The starting design is a 67-residue minibinder, two strands followed by three helices, set against a DUF7007 domain-containing protein from Oscillospiraceae.

Target sequence: MNWNMILPPETSPWGSVQYCEKVASGIFSVSTASHGGIMVYSELSPLFLPTAWNCGFSFSGWRCFEEDCDAPIVIRELLDRGVLCAPHGMSRAEYEHTIDQSIQHHHPKYWNARVRHEVRVHAAIKRAEEKFR

Starting binder sequence: RRSARYRYGGRSLLISRRTAQYILDLYRRWVAAGASDRFPATDDERVLIARYANNPAMRRAVRRALQ

A model of the two together, with the target as the first chain:
Amino acid sequence: MNWNMILPPETSPWGSVQYCEKVASGIFSVSTASHGGIMVYSELSPLFLPTAWNCGFSFSGWRCFEEDCDAPIVIRELLDRGVLCAPHGMSRAEYEHTIDQSIQHHHPKYWNARVRHEVRVHAAIKRAEEKFR
Amino acid sequence: RRSARYRYGGRSLLISRRTAQYILDLYRRWVAAGASDRFPATDDERVLIARYANNPAMRRAVRRALQ
């Protein structure tokens, strides 16, 4: 499916949408009068670790991640996939440090699951490299 | 001998042409079999299929190694 054709959400679980910015194909940052977050088109679930997806909540065909505490999970998942870059004027290491501190504080279970998963992938690639030397 | 760097989470690995071809062939067999969760595969193979299928950075690294 072509995710570039997914339109921004018209409604949000936090009230009427005042500002909406595309973060990636099918993924939007949404602001309302008093709140906001990141809304991920529900069909994108296979692109996320299950432990990351489980930190959001469902709303009308979207998986929603509240600003401040939950949205950094989406950012970490997109950084890991090479979909997102650090904001202008900030190094990738600096950006990652900020995001990861929030995640470790608010979502230690997700963080630990991600670390284990990345170790498994790293090991699988290394074993394949050794096998084909 | 072509290799490409796969980067993730502040770490990186070189992926040789042989490993890239192996990952691509593995993914293609999985798709041809219906992309089933019951596809007979080792733990390493399942991990590599999933990473290739769900990670554009991995797909790019494999493509670069094979060019």

Every structure and binding call here is computed, and none has been measured.

The binder lies mainly along the target's C-terminal helix. From the strands, Tyr6, Tyr8, Arg11 and Leu13 cover target Glu118, His122, Ile125 and Lys126. Binder Ser16 and Thr19 hydrogen-bond to Glu129, while Arg18 and Tyr22 meet Phe132. The binder's second helix runs from target His117 to Arg127, and its third begins beside target Asp80, Arg81 and Gly82. Each design is made from, and compared with, the best so far, called the reference. All mutations are in the binder.

The first design carries Asn54Trp, at a second-helix position that only grazes target Pro46, Leu47 and Arg81. Upon this mutation, the complex is predicted to form far less readily. The tryptophan does lie against Pro46 and Leu47, but binder Arg51 now sits near the like-charged target Arg81. The large ring may shift its surroundings at a cost the added packing cannot repay.

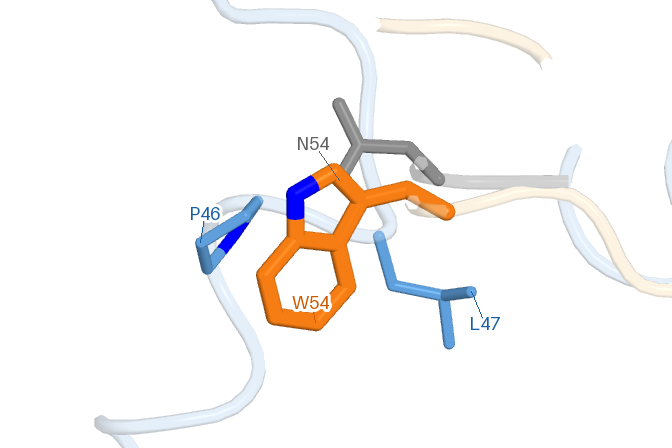
Asn54Trp beside target Pro46 and Leu47, with the old side chain in gray, the new one in orange and target residues in blue. In every panel, a dashed line is a polar contact in that particular model; a bond that most other predictions lack is treated as absent in the text.

Leu48Trp replaces a second-helix leucine that rests on target Ala124. The predicted binding is greatly weakened relative to the reference. Trp48 hydrogen-bonds to the Ala124 backbone and extends to Ala128, while binder Tyr22 loses its own contact with Ala128. The indole probably intrudes on space the binder already fills.

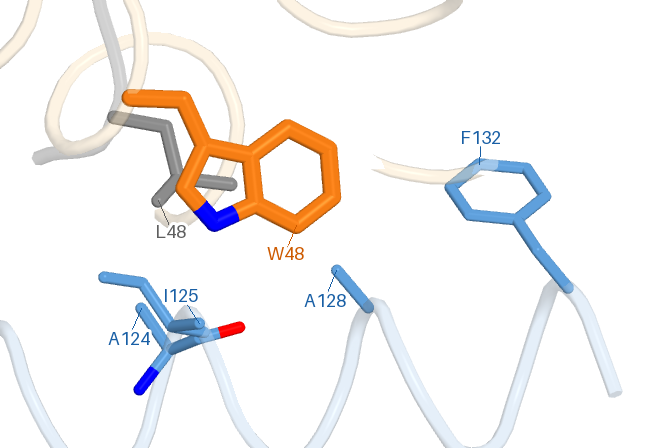
Leu48Trp with target Ala124, Ile125, Ala128 and Phe132.

Ser12Asp, Leu14Phe and Pro56His come together. The two strand residues brush target His122 and Glu129, respectively, and Pro56 leans on Arg81. Their effect on predicted binding, judged against the reference, is a reduction. Asp12 has no lasting contact, Phe14 remains marginal, and His56 trades packing for a backbone hydrogen bond with Arg81. Losing a proline that suits the start of a helix could matter, but the three effects cannot be separated.

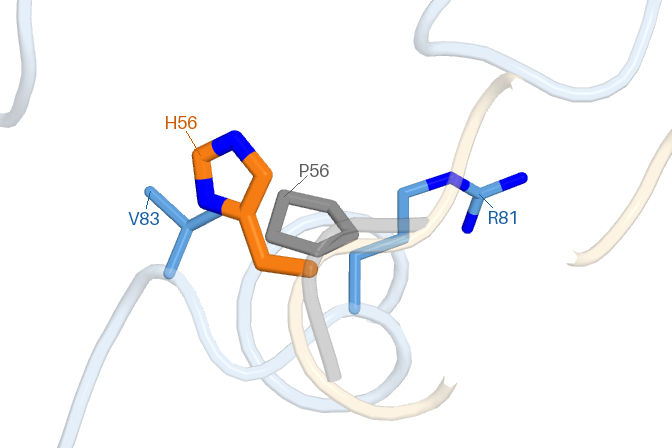
Pro56His with target Arg81 and Val83.

The next design combines Arg18Lys, Asp44Glu and Pro56Ala. Arg18 lies on target Phe132 and bonds to its backbone, Asp44 touches Ala124 and pairs with Arg127, and Pro56 rests on Arg81. The modelled complex forms about as readily as before. Lys18 keeps the packing without the bond, Glu44 keeps the salt bridge, and Ala56 makes a backbone bond with Asp80. Binder Tyr8 gains bonds to Asp80 and Arg114 as Thr19, Arg51 and Asn55 lose contacts, so the changes may cancel. Proline is evidently not indispensable at 56.

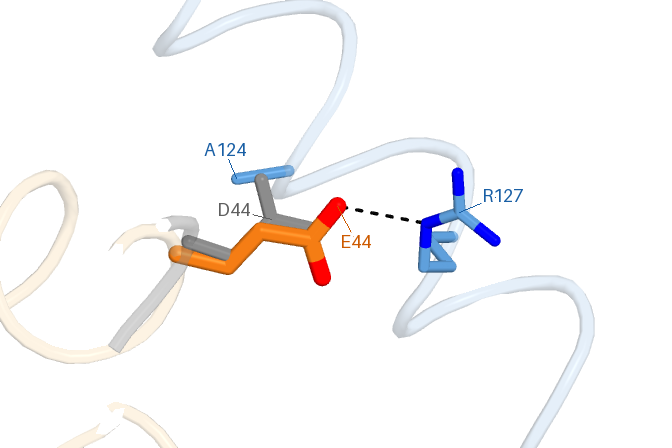
Asp44Glu with target Ala124 and Arg127.

Asn54Ser returns to the asparagine at the fringe of target Pro46, Leu47 and Arg81. The computed binding call is essentially unchanged. Serine skims the same residues, which suggests that a small polar side chain is enough here and that the amide adds little.

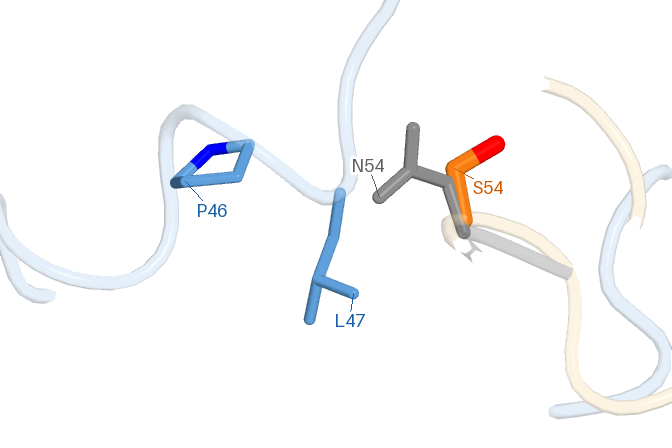
Asn54Ser with target Pro46 and Leu47.

Arg60Ile alters a third-helix residue that hydrogen-bonds to the backbone of target Gly82. Against the reference, its predicted effect is neutral. Isoleucine makes no steady contact, though the backbone of binder Asn54 picks up a bond to Arg81. The Gly82 bond seems either cheap to lose or easy to replace.

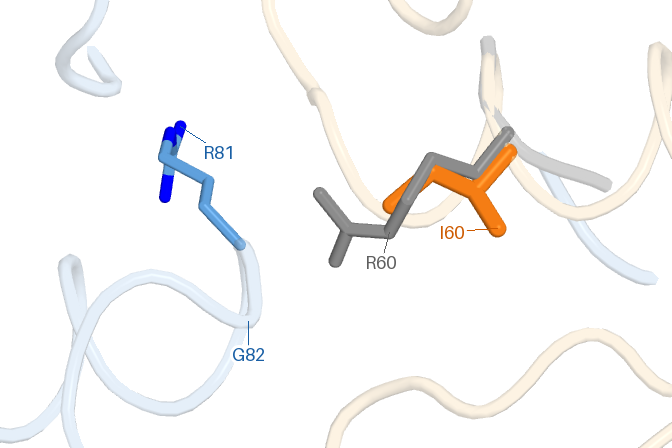
Arg60Ile with target Arg81 and Gly82.

Met58Phe changes the third-helix methionine that packs against target Ile125. With this mutation, the complex is predicted to form more readily, and the design becomes the reference. Phenylalanine has the same partner, so the gain comes without any new contact. A flat, less flexible side chain probably fits the hydrophobic isoleucine more snugly and gives up less freedom on binding.

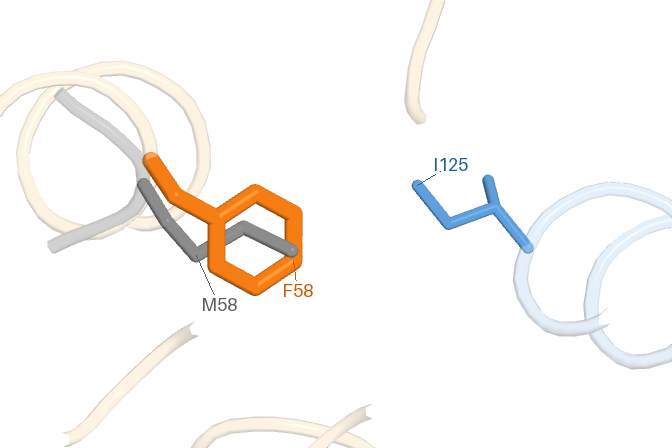
Met58Phe with target Ile125.

Arg11Lys, Asn54Met and Arg60Thr follow. In the reference, Arg11 only brushes target His122, Asn54 grazes Pro46 and Arg81, and Arg60 bonds to the Gly82 backbone. Predicted binding is weakened. Lys11 stays marginal, Thr60 loses touch with the target, and Met54 reaches along Pro46 to Leu49 and Arg81 without settling firmly. Since isoleucine was tolerated at 60 and tryptophan was costly at 54, extra bulk at 54 is a plausible but unisolated cause.

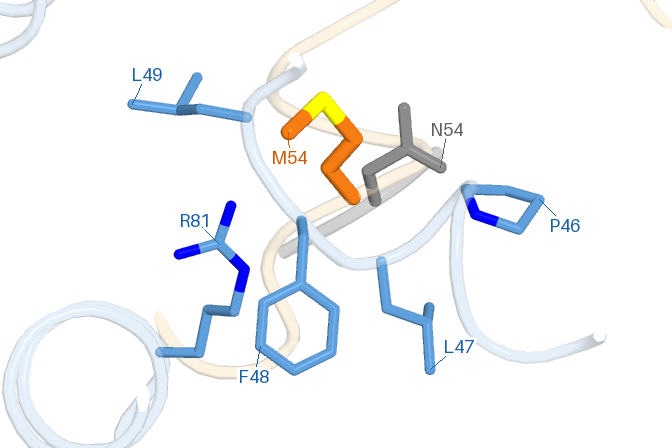
Asn54Met with target Pro46, Leu47, Phe48, Leu49 and Arg81.

Ser12Glu puts an acid on the second strand, where the serine has no stable target contact. The expected effect on binding is neutral, and the reference stands. Glutamate also stays clear of the target, while binder Leu13 gains packing on Lys126 and Tyr8 loses it on His122. Position 12 appears to lie outside the interface.

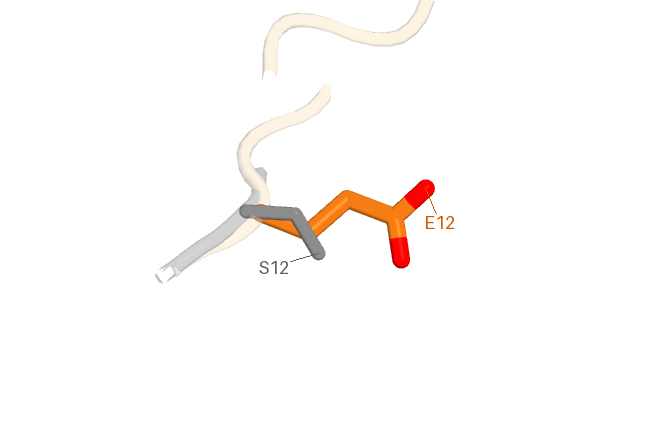
Ser12Glu, with no target residue near enough to draw.

Another design joins Tyr8Glu, Tyr22Ile and Asn55Glu. Tyr8 covers target Glu118 and His122 and bonds to the latter, Tyr22 lies on Ala128 and Phe132, and Asn55 bonds to the Asp80 backbone while touching Arg81. Upon these mutations, the complex is predicted to form far less readily. No reliable binding position emerges, so there are no new contacts to interpret. Removing two aromatic rings and placing acids near Asp80 and Glu118 could each contribute.

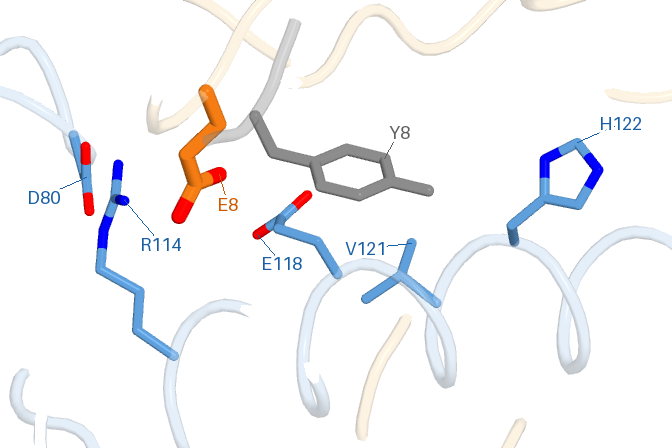
Tyr8Glu with target Asp80, Arg114, Glu118, Val121 and His122.

Gly9His, Arg18Lys and Ala57Ile are tested as a group. Gly9, in the turn between the strands, skims target Asp80, Arg114 and Glu118. Arg18 holds Phe132, and Ala57 sits against Arg81 with a backbone-to-backbone hydrogen bond. The computed binding is weaker than the reference's. His9 packs on Glu118 and Ile57 on Arg81 and Gly82, but the hydrogen bonds from binder positions 18, 57 and 60 disappear. Lys18 appeared earlier in a neutral design, so suspicion falls more on the lost turn glycine or the branched residue at 57.

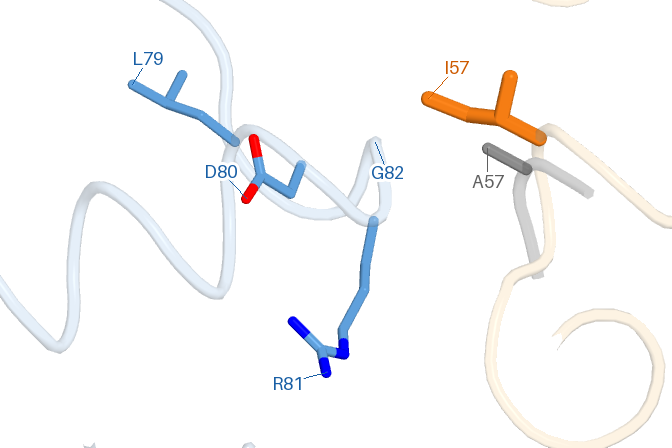
Ala57Ile with target Leu79, Asp80, Arg81 and Gly82.

Ser3Arg, Tyr8Arg and Val47Ile change a serine away from the target, the tyrosine on Glu118 and His122, and a valine on Arg120 and Val121. Their combined effect on predicted binding is neutral. Arg3 just reaches Glu129, Arg8 keeps Glu118 but not His122, and Ile47 retains the valine's partners. Tyrosine thus seems replaceable at 8, perhaps because arginine also suits the nearby acids.

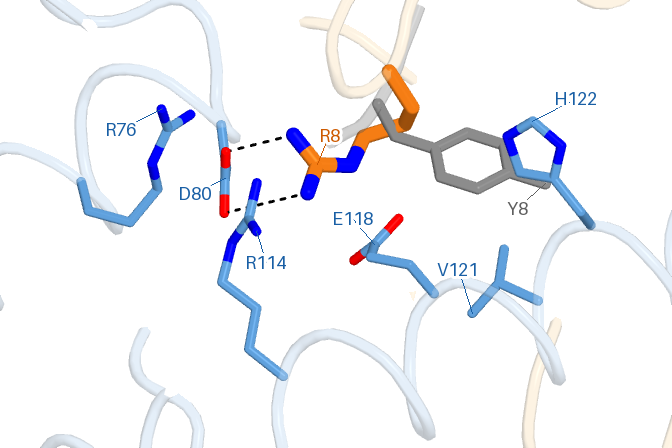
Tyr8Arg with target Arg76, Asp80, Arg114, Glu118, Val121 and His122.

Arg11Gly, Ile15Leu and Arg51Glu come next. Arg11 has slight contact with target His122, Ile15 with Ile125 and Glu129, and Arg51 by now only packs on Val121. The complex is predicted to form more readily, and all three mutations pass into the reference. The backbones of Gly11 and neighboring Gly10 now hydrogen-bond to Glu118. Glu51 bonds to His117 and keeps Val121, while Leu15 stays peripheral. Binder Tyr8 shifts its packing from His122 to His117 and Val47 gains Ala124, though Arg18 and Asn55 lose their bonds to the target backbone. A closer approach of the turn, or less positive charge facing an arginine-rich helix, may explain the gain, but no single mutation can be credited.

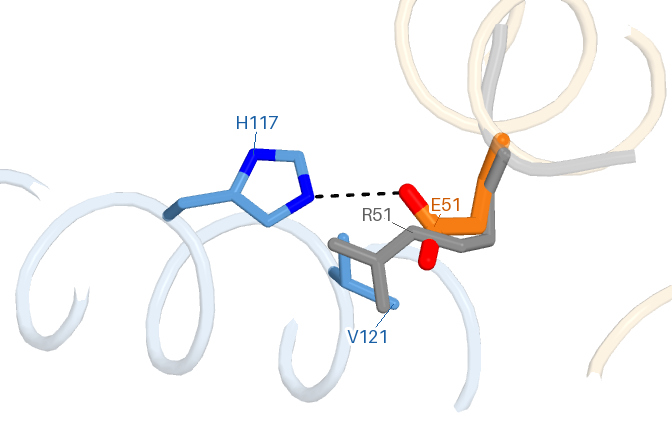
Arg51Glu with target His117 and Val121.

Gly10Leu, Thr19Arg and Asn55Tyr replace the glycine bonded to target Glu118, the threonine bonded to Glu129, and the asparagine resting on Arg81. Predicted binding falls far below the reference. Arg19 forms a salt bridge with Glu129 and bonds to the Ile125 backbone, and Tyr55 engages Asp80 and Arg81. However, Leu10 leaves the target, binder Ser16 loses its bonds to Glu129, and Tyr6 comes off Ile125. Together, the larger side chains appear to pry the strands away, which a new salt bridge does not offset.

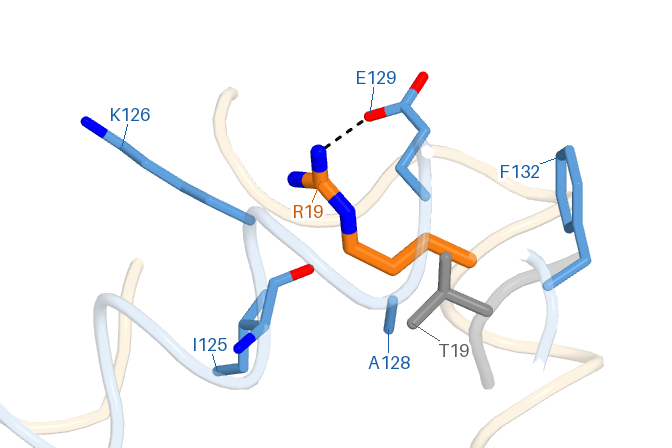
Thr19Arg with target Ile125, Lys126, Ala128, Glu129 and Phe132.

Gly11Met restores a side chain where the glycine backbone bonds to target Glu118. Judged against the reference, the predicted effect is neutral. Methionine exchanges that bond for packing on Glu118 and His122. Binder Arg18 regains its Phe132 bond, and Val47 slips off Ala124. The earlier gain therefore does not seem to require glycine at 11.

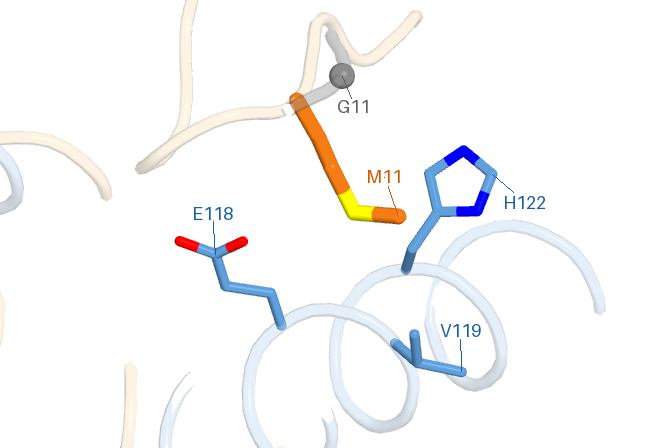
Gly11Met with target Glu118, Val119 and His122.

Tyr8His shrinks the ring of a residue that lies on target Asp80, His117 and Glu118 and has a backbone bond to His122. The modelled complex forms about as readily. Histidine keeps Asp80 and Glu118 but gives up both target histidines, and the Arg18 bond to Phe132 reappears. As with arginine, covering Glu118 may be sufficient.

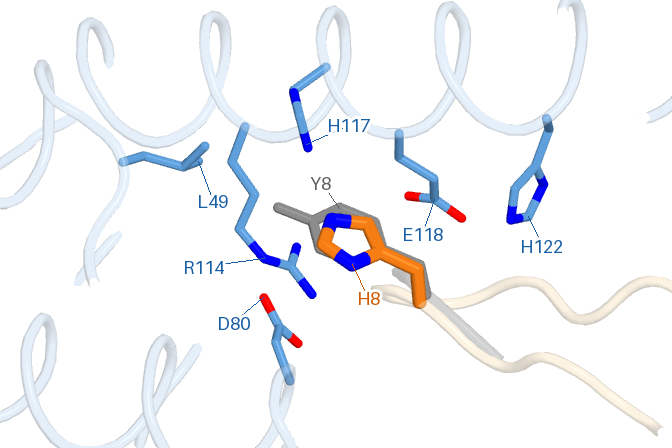
Tyr8His with target Leu49, Asp80, Arg114, His117, Glu118 and His122.

Leu14Arg changes a second-strand leucine that hardly reaches target Glu129. The predicted binding is level with the reference. Arginine only brushes Ile125 and Glu129, and the Arg18 bond returns here too. No salt bridge forms, probably because this side chain points mostly away from the target.

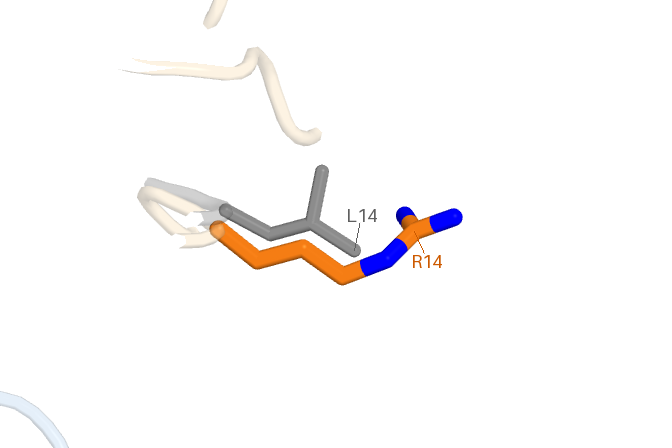
Leu14Arg, with no target residue close enough to show.

Leu13Gln alters the neighboring leucine, which packs on target His122, Ile125 and Lys126. Its effect on computed binding is an improvement, and this design becomes the reference. Glutamine keeps the same partners, binder Tyr6 gains Val121, and Arg18 bonds to Phe132. That bond also returned in neutral designs, so it is an unlikely explanation. An amide may suit the polar His122 and Lys126 while the stem still covers Ile125, although no new hydrogen bond from Gln13 supports this.

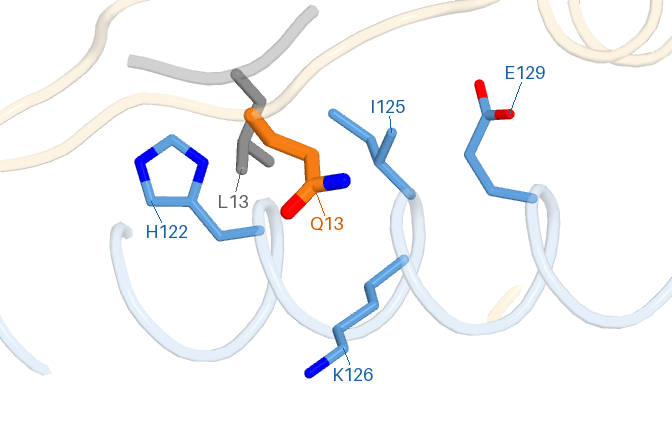
Leu13Gln with target His122, Ile125, Lys126 and Glu129.

Val47Thr adds a hydroxyl to a second-helix residue lying on target Arg120, Val121 and Ala124. Upon this mutation, the complex is predicted to form about as readily, and valine stays. Threonine makes the same contacts. Taken with the earlier isoleucine, this suggests that a compact branched shape is enough, even if somewhat polar.

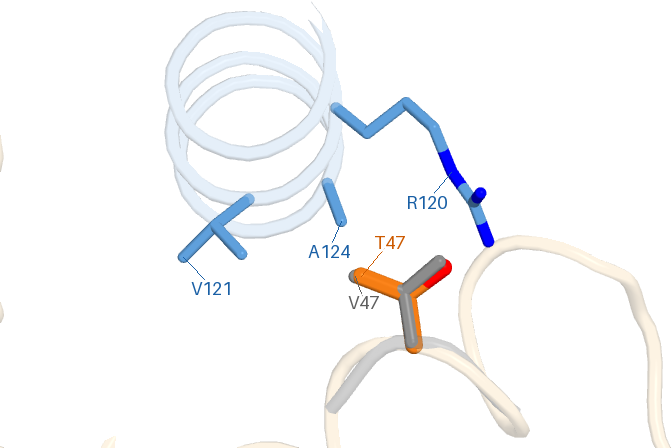
Val47Thr with target Arg120, Val121 and Ala124.

The best design overall carries Arg11Gly, Leu13Gln, Ile15Leu, Arg51Glu and Met58Phe. It is predicted to bind far better than the starting design, with a confidently modelled interface.

Final binder sequence: RRSARYRYGGGSQLLSRRTAQYILDLYRRWVAAGASDRFPATDDERVLIAEYANNPAFRRAVRRALQ

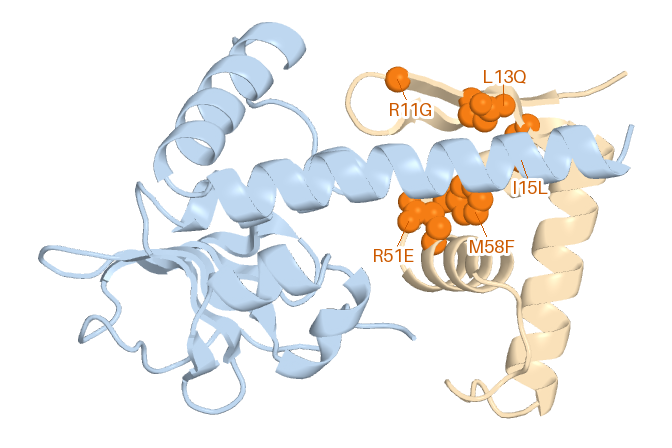
The whole final complex, with the target in pale blue, the binder in pale orange and side chains that differ from the start as orange spheres.

The predictions favor a binder that closely covers the target helix from His117 to Phe132. At its hydrophobic center, target Val121, Ala124 and Ile125 are met by binder Tyr6, Val47, Leu48 and Phe58. Phenylalanine at 58 and glutamine at 13, beside target His122 and Lys126, are the two choices that each improve predicted binding alone. Position 47 accepts other compact branched residues, and leucine suits 48 far better than tryptophan.

Around that center, the favored design is largely polar. It sets the backbone of the binder's turn against target Glu118, with tyrosine, histidine or possibly arginine at 8. It places Glu51 by His117, an acid at 44 by Arg127, the small hydroxyl residues Ser16 and Thr19 on Glu129, and Arg18 and Tyr22 on Phe132. Binder residues 55 to 57 lie close against target Arg81, while positions 12, 14 and 60 tolerate quite different side chains.

What the predictions mostly disfavor is bulk at close-fitting sites, even when it adds contacts. Tryptophan at 48 or 54 is the clearest case. Larger residues at 9, 10, 19, 55 and 57 also call for caution, as do an acid at 8 and loss of the ring at 22, though that evidence comes only from combined mutations.